# Antibody Fv mutants against the Demequina protein-tyrosine-phosphatase-like N-terminal domain-containing protein

Target sequence: MTLAPANGYDREAHPEHVERALVDAIDHLAEHFPEFERDEVARVVRHSYASLSRRAHVHQHLVTLAEHSAWQHLHDLRALEARAAKG

Starting Fv, numbered sequentially along each chain: VH: QVQLVQSGAEVKKPGSSVKVSCKASGGTIESLIIHWVRQAPGQGLEWMGGIALSYGVADYNQRFKGRVTITADESTSTAYMELSSLRSEDTAVYYCARFGPDEDDDPGSGYWGQGTLVTVSS VL: DIVMTQTPLSLSVTPGQPASISCRSSQSVLRSDGVNSLHWYLQKPGQSPQLLIYFGSIRASGVPDRFSGSGSGTDFTLKISRVEAEDVGVYYCMQRLETPHTFGQGTKLEIK

Predicted structure:
Amino acid sequence: MTLAPANGYDREAHPEHVERALVDAIDHLAEHFPEFERDEVARVVRHSYASLSRRAHVHQHLVTLAEHSAWQHLHDLRALEARAAKG
Amino acid sequence: QVQLVQSGAEVKKPGSSVKVSCKASGGTIESLIIHWVRQAPGQGLEWMGGIALSYGVADYNQRFKGRVTITADESTSTAYMELSSLRSEDTAVYYCARFGPDEDDDPGSGYWGQGTLVTVSS
Amino acid sequence: DIVMTQTPLSLSVTPGQPASISCRSSQSVLRSDGVNSLHWYLQKPGQSPQLLIYFGSIRASGVPDRFSGSGSGTDFTLKISRVEAEDVGVYYCMQRLETPHTFGQGTKLEIK
Repeated sequence: MTLAPANGYDREAHPEHVERALVDAIDHLAEHFPEFERDEVARVVRHSYASLSRRAHVHQHLVTLAEHSAWQHLHDLRALEARAAKG
Repeated sequence: QVQLVQSGAEVKKPGSSVKVSCKASGGTIESLIIHWVRQAPGQGLEWMGGIALSYGVADYNQRFKGRVTITADESTSTAYMELSSLRSEDTAVYYCARFGPDEDDDPGSGYWGQGTLVTVSS
Repeated sequence: DIVMTQTPLSLSVTPGQPASISCRSSQSVLRSDGVNSLHWYLQKPGQSPQLLIYFGSIRASGVPDRFSGSGSGTDFTLKISRVEAEDVGVYYCMQRLETPHTFGQGTKLEIK
């Protein structure tokens, strides 16, 4: 997958589709990271989406990329909390 | 957009400690994680540890455990890295950084602080 | 610790010619969801490192399409299809799968 041009939609196109995709990503990550509150997962996902969409040249797959970035962020937080719990 | 601004260069004697600050400004981001990476002259990058500002929870590279302390002041959005028992081998540029594409800055900028040169010499 | 090994450590390229940099990890950097937590940074002379490629193959915002990343698991490649003067610097791969996060040794790219 690349950020090179592909079939896609702009930031504002089909806002209902984007919102549903974000909700699905949030639900998926909340299940994978049950130690975090859903609201926190949502804020991480929506922040990642906003950041990526602000700078995107190609808008295809923005929600998927936001989910990948949010996954990585939550993974890092999980590792930090696990190490703190041992202290 | 979030920017990371670090404290200035320091010259230290062997055996002393140094504390470098990293202030995040220009936005509000929950669960912000600040990483510390150092680079000795002419050498590569080495991850030292990281901290979640909102939780104050730090993780360390075991190579530095016992000598490095990473802390945060959430009220000022500032992370700190303190390295104790300094040796000449600790001479390096110390960076604070946010990793990954979820930064909201311009490409190639704003993800890493400007770096802080710490020189350890007798 | 996951050891990241880059080859070559130095590259001298005529402008307009391609360049290729390899990064190998001692363990797979593939996440449980099938995404590689392998990222490429460029440090231009006198600057802080900047993100170039994330998740193995995705260009960061503003990165020209002459840069591409490929690979999976333990074996990754960064390619520059036509090197330009602004591409000089040191390229690092970095894994973000587990702590300690680790970087390759760096590959210095020069124009000859």

All structures, gains, losses and neutral effects described here are computational estimates, not measurements.

## Heavy p.Ser31Phe/p.Asp102Glu

Our calculations indicate that heavy p.Ser31Phe/p.Asp102Glu favors complex formation. In CDR-H1, the Ser31 backbone hydrogen bond to target His73 gives way to a phenyl ring lying against target Arg43, Val44 and His47. In CDR-H3, residue 102 leaves target His47 and Ser48 for Ser69, near the like charge of Asp76. The new ring packing plausibly outweighs that repulsion, although neither mutation is tested alone. Both are carried forward.

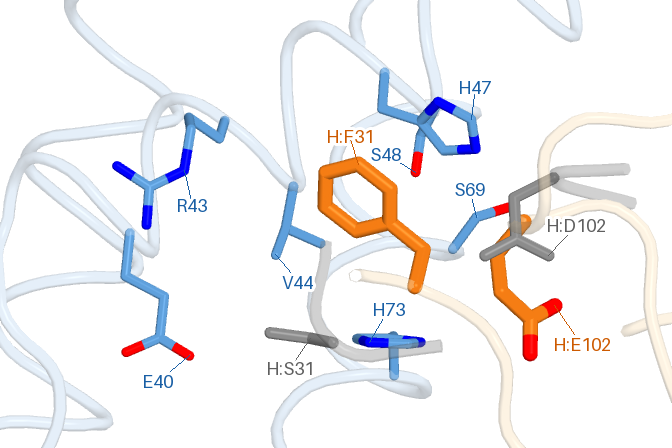
Heavy p.Ser31Phe/p.Asp102Glu, with old side chains in gray, new ones in orange and target residues, including Arg43, Val44, His47 and Ser69, in blue. Throughout, dashed lines are the polar contacts of just the one model drawn; the text counts only contacts that most of the models share.

## Light p.Arg31Gln/p.Ser37His

As for light p.Arg31Gln/p.Ser37His, the binder is predicted to bind worse than the best design so far. In CDR-L1, Gln31 still touches target Trp71 but lacks arginine's hydrogen bonds to target Gln72 and the His68 backbone. Light His37 keeps its bond to target Gln72 and reaches Trp71, which light Asp33 leaves. The lost hydrogen bonds may explain the decline, and the mutant is dropped.

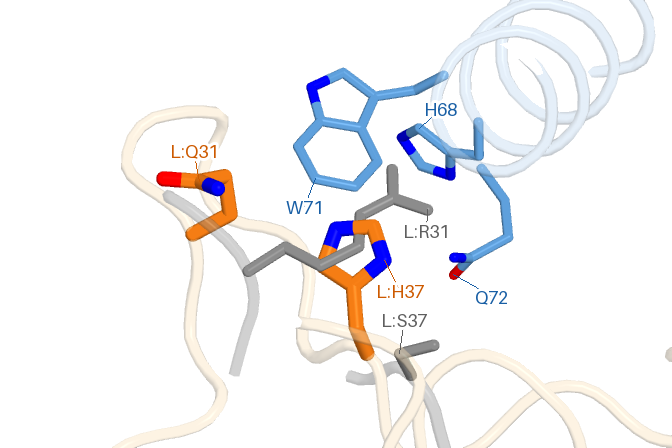
Light p.Arg31Gln/p.Ser37His beside target His68, Trp71 and Gln72.

## Heavy p.Tyr55Lys/p.Asp104Ser

In the model, heavy p.Tyr55Lys/p.Asp104Ser renders the binder stickier toward the target. In CDR-H2, Tyr55 hydrogen-bonds to target Glu40, whereas lysine forms salt bridges with target Glu40 and Glu81 and still rests on Leu77. A long, positive side chain appears to suit this acidic patch. Heavy Ser104 gives up a salt bridge to target Arg54, but heavy Asp105 takes it over. Both mutations are kept.

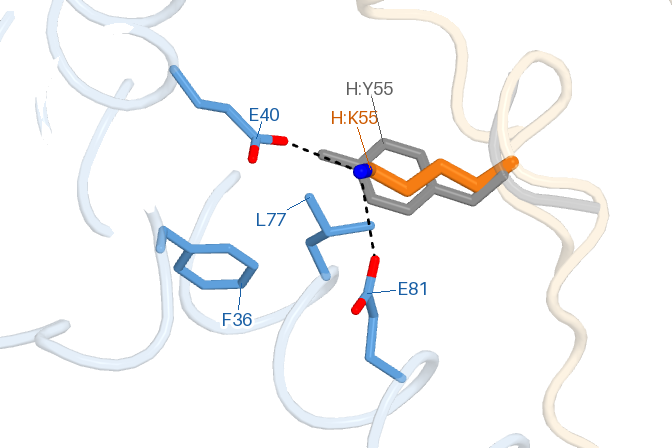
Heavy p.Tyr55Lys with target Phe36, Glu40, Leu77 and Glu81.

## Heavy p.Phe31Tyr/light p.Phe55Gln

Our calculations indicate that heavy p.Phe31Tyr/light p.Phe55Gln strongly disfavors complex formation. Heavy Tyr31 preserves the packing against target Arg43, Val44 and His47. In CDR-L2, however, Phe55 covers target Leu65, His68, Ser69 and Gln72, while glutamine only grazes His68 and Ser69. Losing this broad aromatic contact is the likelier cause, though the added heavy-chain hydroxyl may also cost something. Neither mutation is kept.

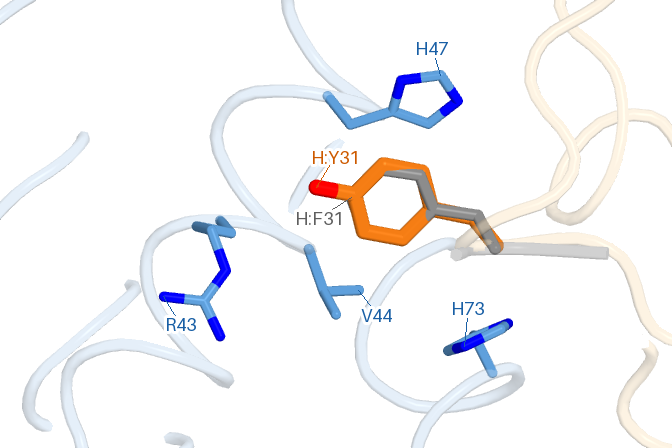
Heavy p.Phe31Tyr with target Arg43, Val44, His47 and His73.

## Heavy p.Lys55Met/p.Glu102Tyr

With heavy p.Lys55Met/p.Glu102Tyr, predicted binding ends up far worse. Heavy Met55 touches target Glu81 but, being uncharged, cannot form lysine's salt bridges. Heavy Tyr102 replaces a repulsion with a hydrogen bond to target Asp76 and meets Ser69 and His73. Because that exchange looks favorable, the missing positive charge is the more plausible culprit. The mutant is discarded.

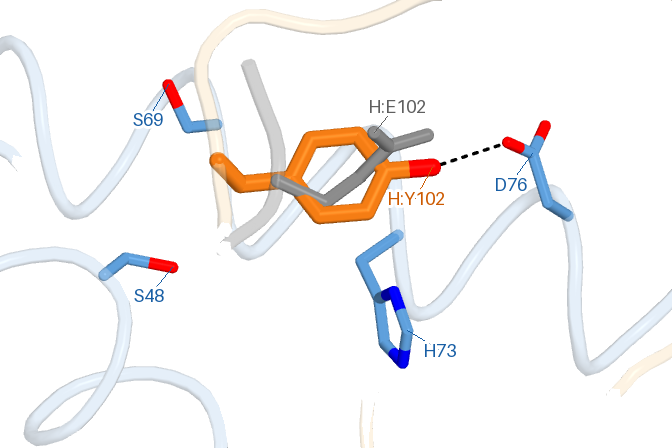
Heavy p.Glu102Tyr with target Ser48, Ser69, His73 and Asp76.

## Light p.Ser37Asn/p.Tyr54Glu

Light p.Ser37Asn/p.Tyr54Glu renders the modelled binder less sticky. Light Asn37 retains serine's hydrogen bond to target Gln72. In the light framework, Tyr54 leans on target Leu65, but glutamate finds no lasting partner, and neighboring light Phe55 loses target Leu65 and Ser69. An acidic group here may unsettle the adjacent packing. The best design so far stands.

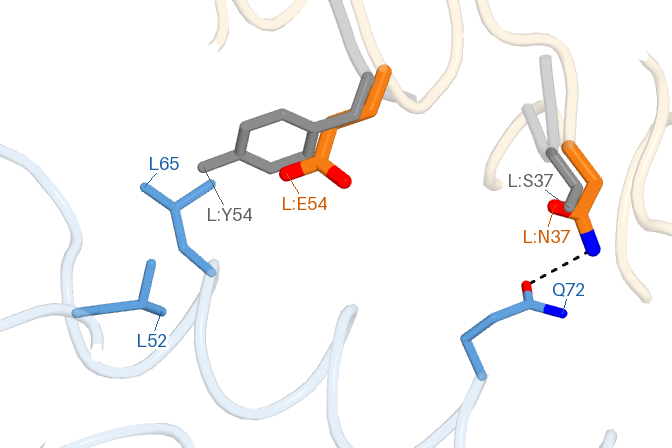
Light p.Ser37Asn/p.Tyr54Glu with target Leu52, Leu65 and Gln72.

## Heavy p.Thr28Val/light p.Tyr54Lys

Our calculations indicate that heavy p.Thr28Val/light p.Tyr54Lys is roughly neutral toward complex formation. Heavy Val28 sits against target His47, which threonine only brushes. Light Lys54 leaves target Leu65 and merely skims Leu52, and light Phe55 also loses Leu65. Either that packing is dispensable or the valine compensates for it. Neither mutation is adopted.

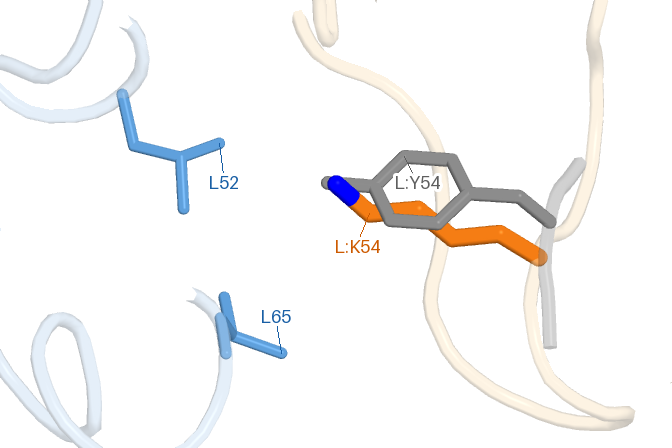
Light p.Tyr54Lys near target Leu52 and Leu65.

## Heavy p.Glu30Asp/light p.Asp33Val

As for heavy p.Glu30Asp/light p.Asp33Val, the binder is expected to bind far worse. Heavy Asp30, a methylene shorter than glutamate, loses the packing and salt bridge with target Arg43. Light Val33 loses aspartate's contact with target Trp71, and nearby light Arg31 no longer bonds to target Gln72. Weakening separate patches at once may account for the large effect. The pair is rejected.

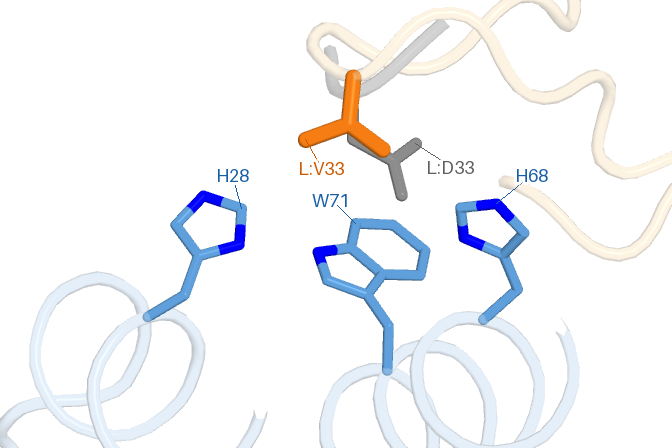
Light p.Asp33Val with target His28, His68 and Trp71.

## Heavy p.Pro107Ile/light p.Tyr54Phe

In the model, heavy p.Pro107Ile/light p.Tyr54Phe leaves the binder about as sticky as before. Heavy Ile107 contacts target Arg55 as proline does, and light Phe54 contacts target Leu65 as tyrosine does. The proline ring and the tyrosine hydroxyl therefore seem unnecessary for this packing. The mutations are not carried forward.

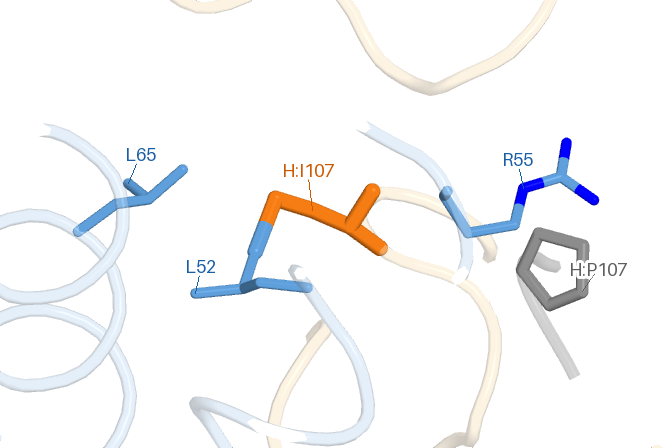
Heavy p.Pro107Ile with target Leu52, Arg55 and Leu65, the old binder superimposed on the new pose.

## Heavy p.Ile33Tyr/p.Ala58Gln

Our calculations indicate that heavy p.Ile33Tyr/p.Ala58Gln disfavors complex formation. Heavy Tyr33 keeps isoleucine's contact with target Leu80 but trades His73 for Asp76, while heavy residue 58 stays at the fringe. Elsewhere, heavy Pro107 loses target Arg55, and light Tyr54 and Phe55 lose target Leu65. The bulkier ring may change how the Fv seats. The mutant is set aside.

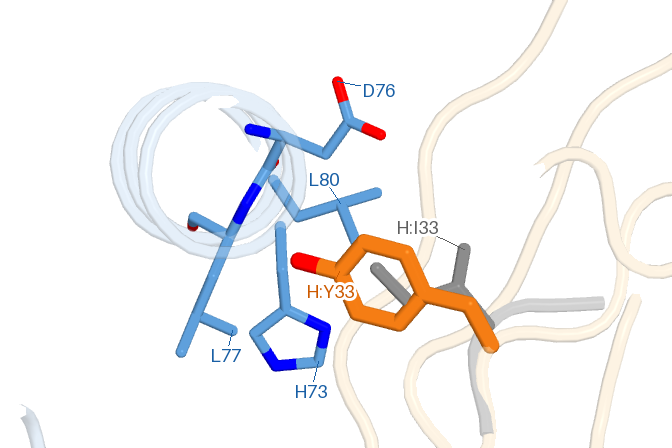
Heavy p.Ile33Tyr with target His73, Asp76, Leu77 and Leu80.

## Heavy p.Glu30Trp/p.Ala52Thr

With heavy p.Glu30Trp/p.Ala52Thr, predicted binding ends up about the same. Heavy Trp30 gives up the salt bridge to target Arg43 and spreads over Arg43, Val44 and His47, while heavy Phe31 exchanges target Arg43 for His73. Heavy Thr52, like alanine, scarcely reaches target Leu77 and Leu80. Added packing apparently offsets the lost ion pair, and neither mutation is retained.

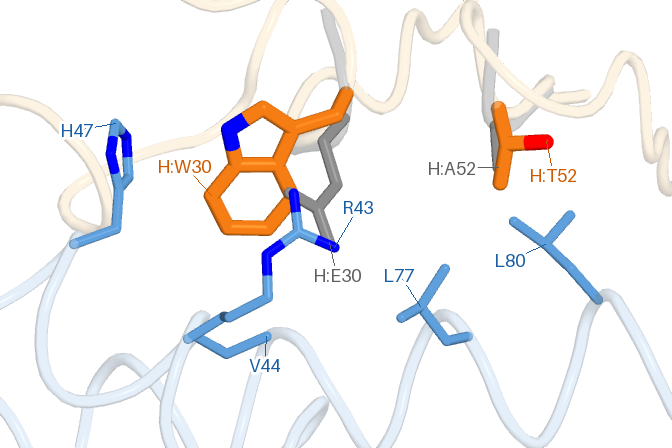
Heavy p.Glu30Trp/p.Ala52Thr with target Arg43, Val44, His47, Leu77 and Leu80.

## Heavy p.Phe31Thr/p.Ile33Lys

Heavy p.Phe31Thr/p.Ile33Lys is predicted to render the binder far less sticky. The mutations remove the ring that covers target Arg43, Val44 and His47, and put a charge where isoleucine meets target His73 and Leu80. The mutant cannot be placed reliably on the target, so its contacts are unknown and a loss of hydrophobic packing is only an inference. It is dropped.

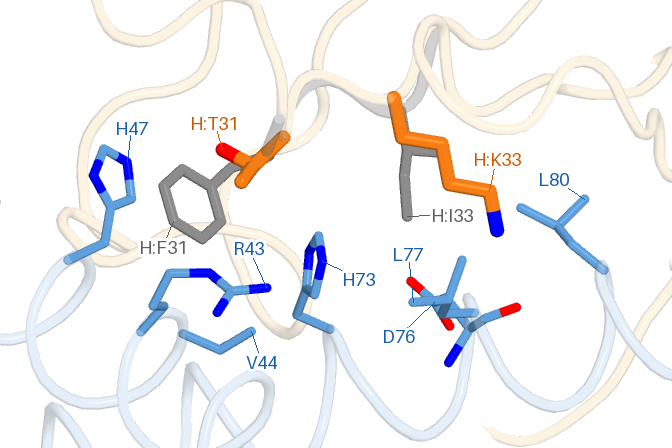
Heavy p.Phe31Thr/p.Ile33Lys overlaid on the earlier design's pose, with target Arg43, Val44, His47, His73 and Leu80.

## Light p.Arg31Asp/p.Phe55Ala

Our calculations indicate that light p.Arg31Asp/p.Phe55Ala disfavors complex formation. Light Asp31 keeps target Trp71 but loses the hydrogen bonds to His68 and Gln72, and light Ala55 holds none of the ring's contacts. The Fv shifts, with heavy His35 gaining a hydrogen bond to target Asp76 and heavy Asp105 losing target Arg54. The new position may partly cushion the light-chain losses. The mutant is not kept.

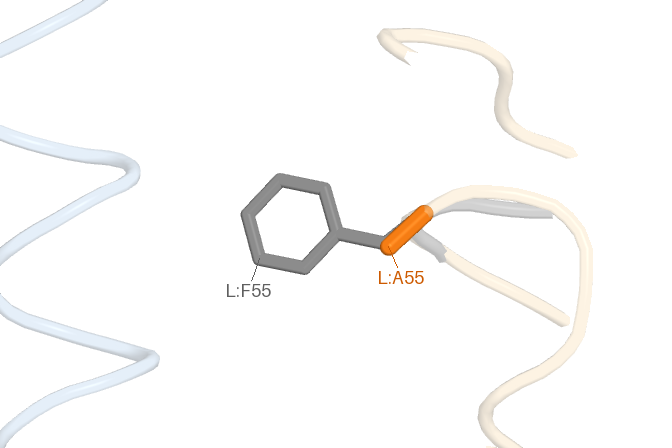
Light p.Phe55Ala, with the old binder superimposed on the new pose and no target residue near enough to draw.

## Heavy p.Asp105Ser/light p.Val35Ala

As for heavy p.Asp105Ser/light p.Val35Ala, the binder is computed to bind about as well as before. Heavy Ser105 loses the salt bridge to target Arg54, while light Ala35 still reaches target His68. The bridge to this target loop may be worth little, or a new contact between heavy Pro101 and target Ser69 may offset it. The best design so far is unchanged.

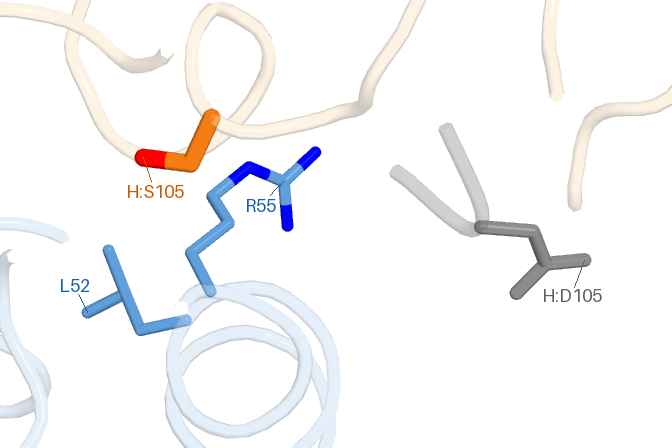
Heavy p.Asp105Ser with target Leu52 and Arg55, the old binder superimposed on the new pose.

## Heavy p.Phe31Asp/light p.Arg96Lys

In the model, heavy p.Phe31Asp/light p.Arg96Lys renders the binder much less sticky. In CDR-L3, Lys96 reproduces arginine's contacts with target Gln72 and its salt bridge to Asp76. Heavy Asp31 gains a salt bridge to target Arg43 and a backbone hydrogen bond to His73, but forfeits the ring packing and sits near the negative charge of target Glu40. That exchange probably drives the decline, and both mutations are discarded.

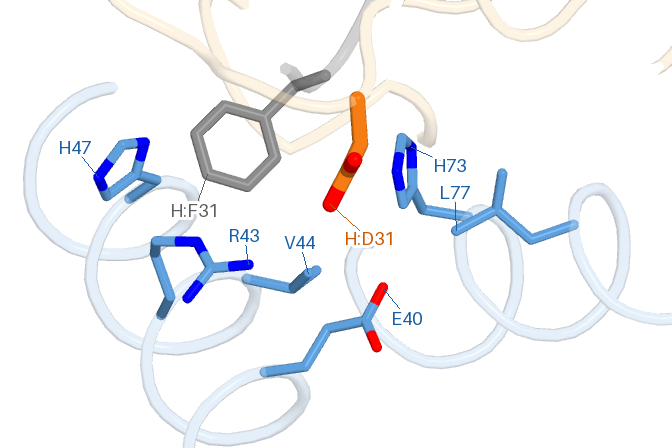
Heavy p.Phe31Asp with target Glu40, Arg43, Val44, His47 and His73.

## Heavy p.Gly100Asp/p.Pro107Met

Our calculations indicate that heavy p.Gly100Asp/p.Pro107Met favors complex formation. Where glycine has no stable partner, heavy Asp100 hydrogen-bonds to target His73, despite the nearby negative charge of target Asp76. Heavy Met107 loses proline's contact with target Arg55. Along CDR-H3, Pro101 gains target Leu52, heavy Glu102 gains target Ser51, and heavy Asp105 pairs with target Arg55 instead of Arg54. The gain could come from the new bond, the rearranged loop contacts or both. These mutations are kept.

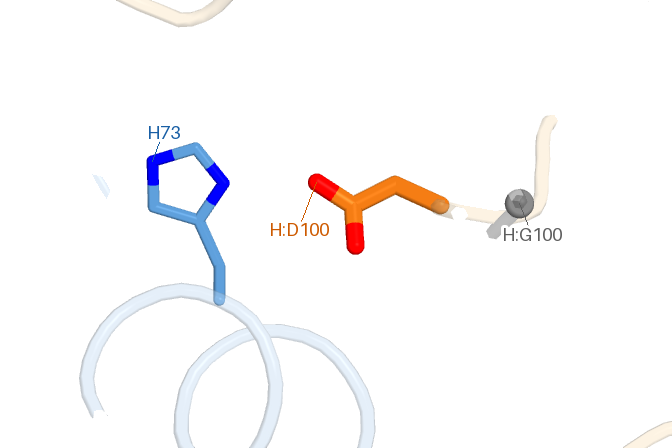
Heavy p.Gly100Asp beside target His73.

## Heavy p.Ser31Phe/p.Tyr55Lys/p.Gly100Asp/p.Asp102Glu/p.Asp104Ser/p.Pro107Met

The best design overall combines these heavy-chain mutations with the starting light chain. It is predicted to bind far better than the starting Fv, and its interface is modelled with confidence.

Final sequence: VH: QVQLVQSGAEVKKPGSSVKVSCKASGGTIEFLIIHWVRQAPGQGLEWMGGIALSKGVADYNQRFKGRVTITADESTSTAYMELSSLRSEDTAVYYCARFDPEESDDMGSGYWGQGTLVTVSS VL: DIVMTQTPLSLSVTPGQPASISCRSSQSVLRSDGVNSLHWYLQKPGQSPQLLIYFGSIRASGVPDRFSGSGSGTDFTLKISRVEAEDVGVYYCMQRLETPHTFGQGTKLEIK

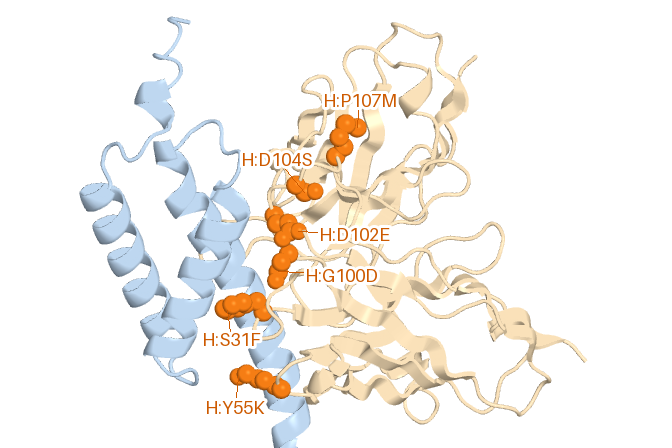
The whole final complex, with the target in pale blue, the binder in pale orange and side chains that differ from the start as orange spheres.

## What the predictions favor against this target

Because every mutant carries paired mutations, preferences at single positions are inferred. On the heavy chain, the predictions favor phenylalanine at 31 against the helical surface of target Arg43, Val44 and His47, and lysine at 55 between target Glu40 and Glu81. They also favor an aliphatic side chain at heavy 33 against target His73 and Leu80, enough length at heavy 30 to reach target Arg43, and possibly a hydrogen-bond partner for target His73 at heavy 100. Heavy Val57 and Asp59 cover target Leu80, Arg83 and Ala84 but are never varied.

On the light chain, they favor an aromatic ring at 55 across target Leu65, His68, Ser69 and Gln72, and arginine at 31 to hydrogen-bond with target His68 and Gln72. A positive side chain at light 96 pairs with target Asp76. Heavy 105 and 107 and light 35 appear more tolerant of change.

The predictions argue against small or polar replacements for heavy Phe31 and light Phe55, removal of the charge at heavy 55 or light 31, bulk or charge at heavy 33, and an acid at light 54. Shortening heavy Glu30 while replacing light Asp33 with valine is also costly. Charged side chains appear most useful where they meet opposite charges while preserving the existing packing.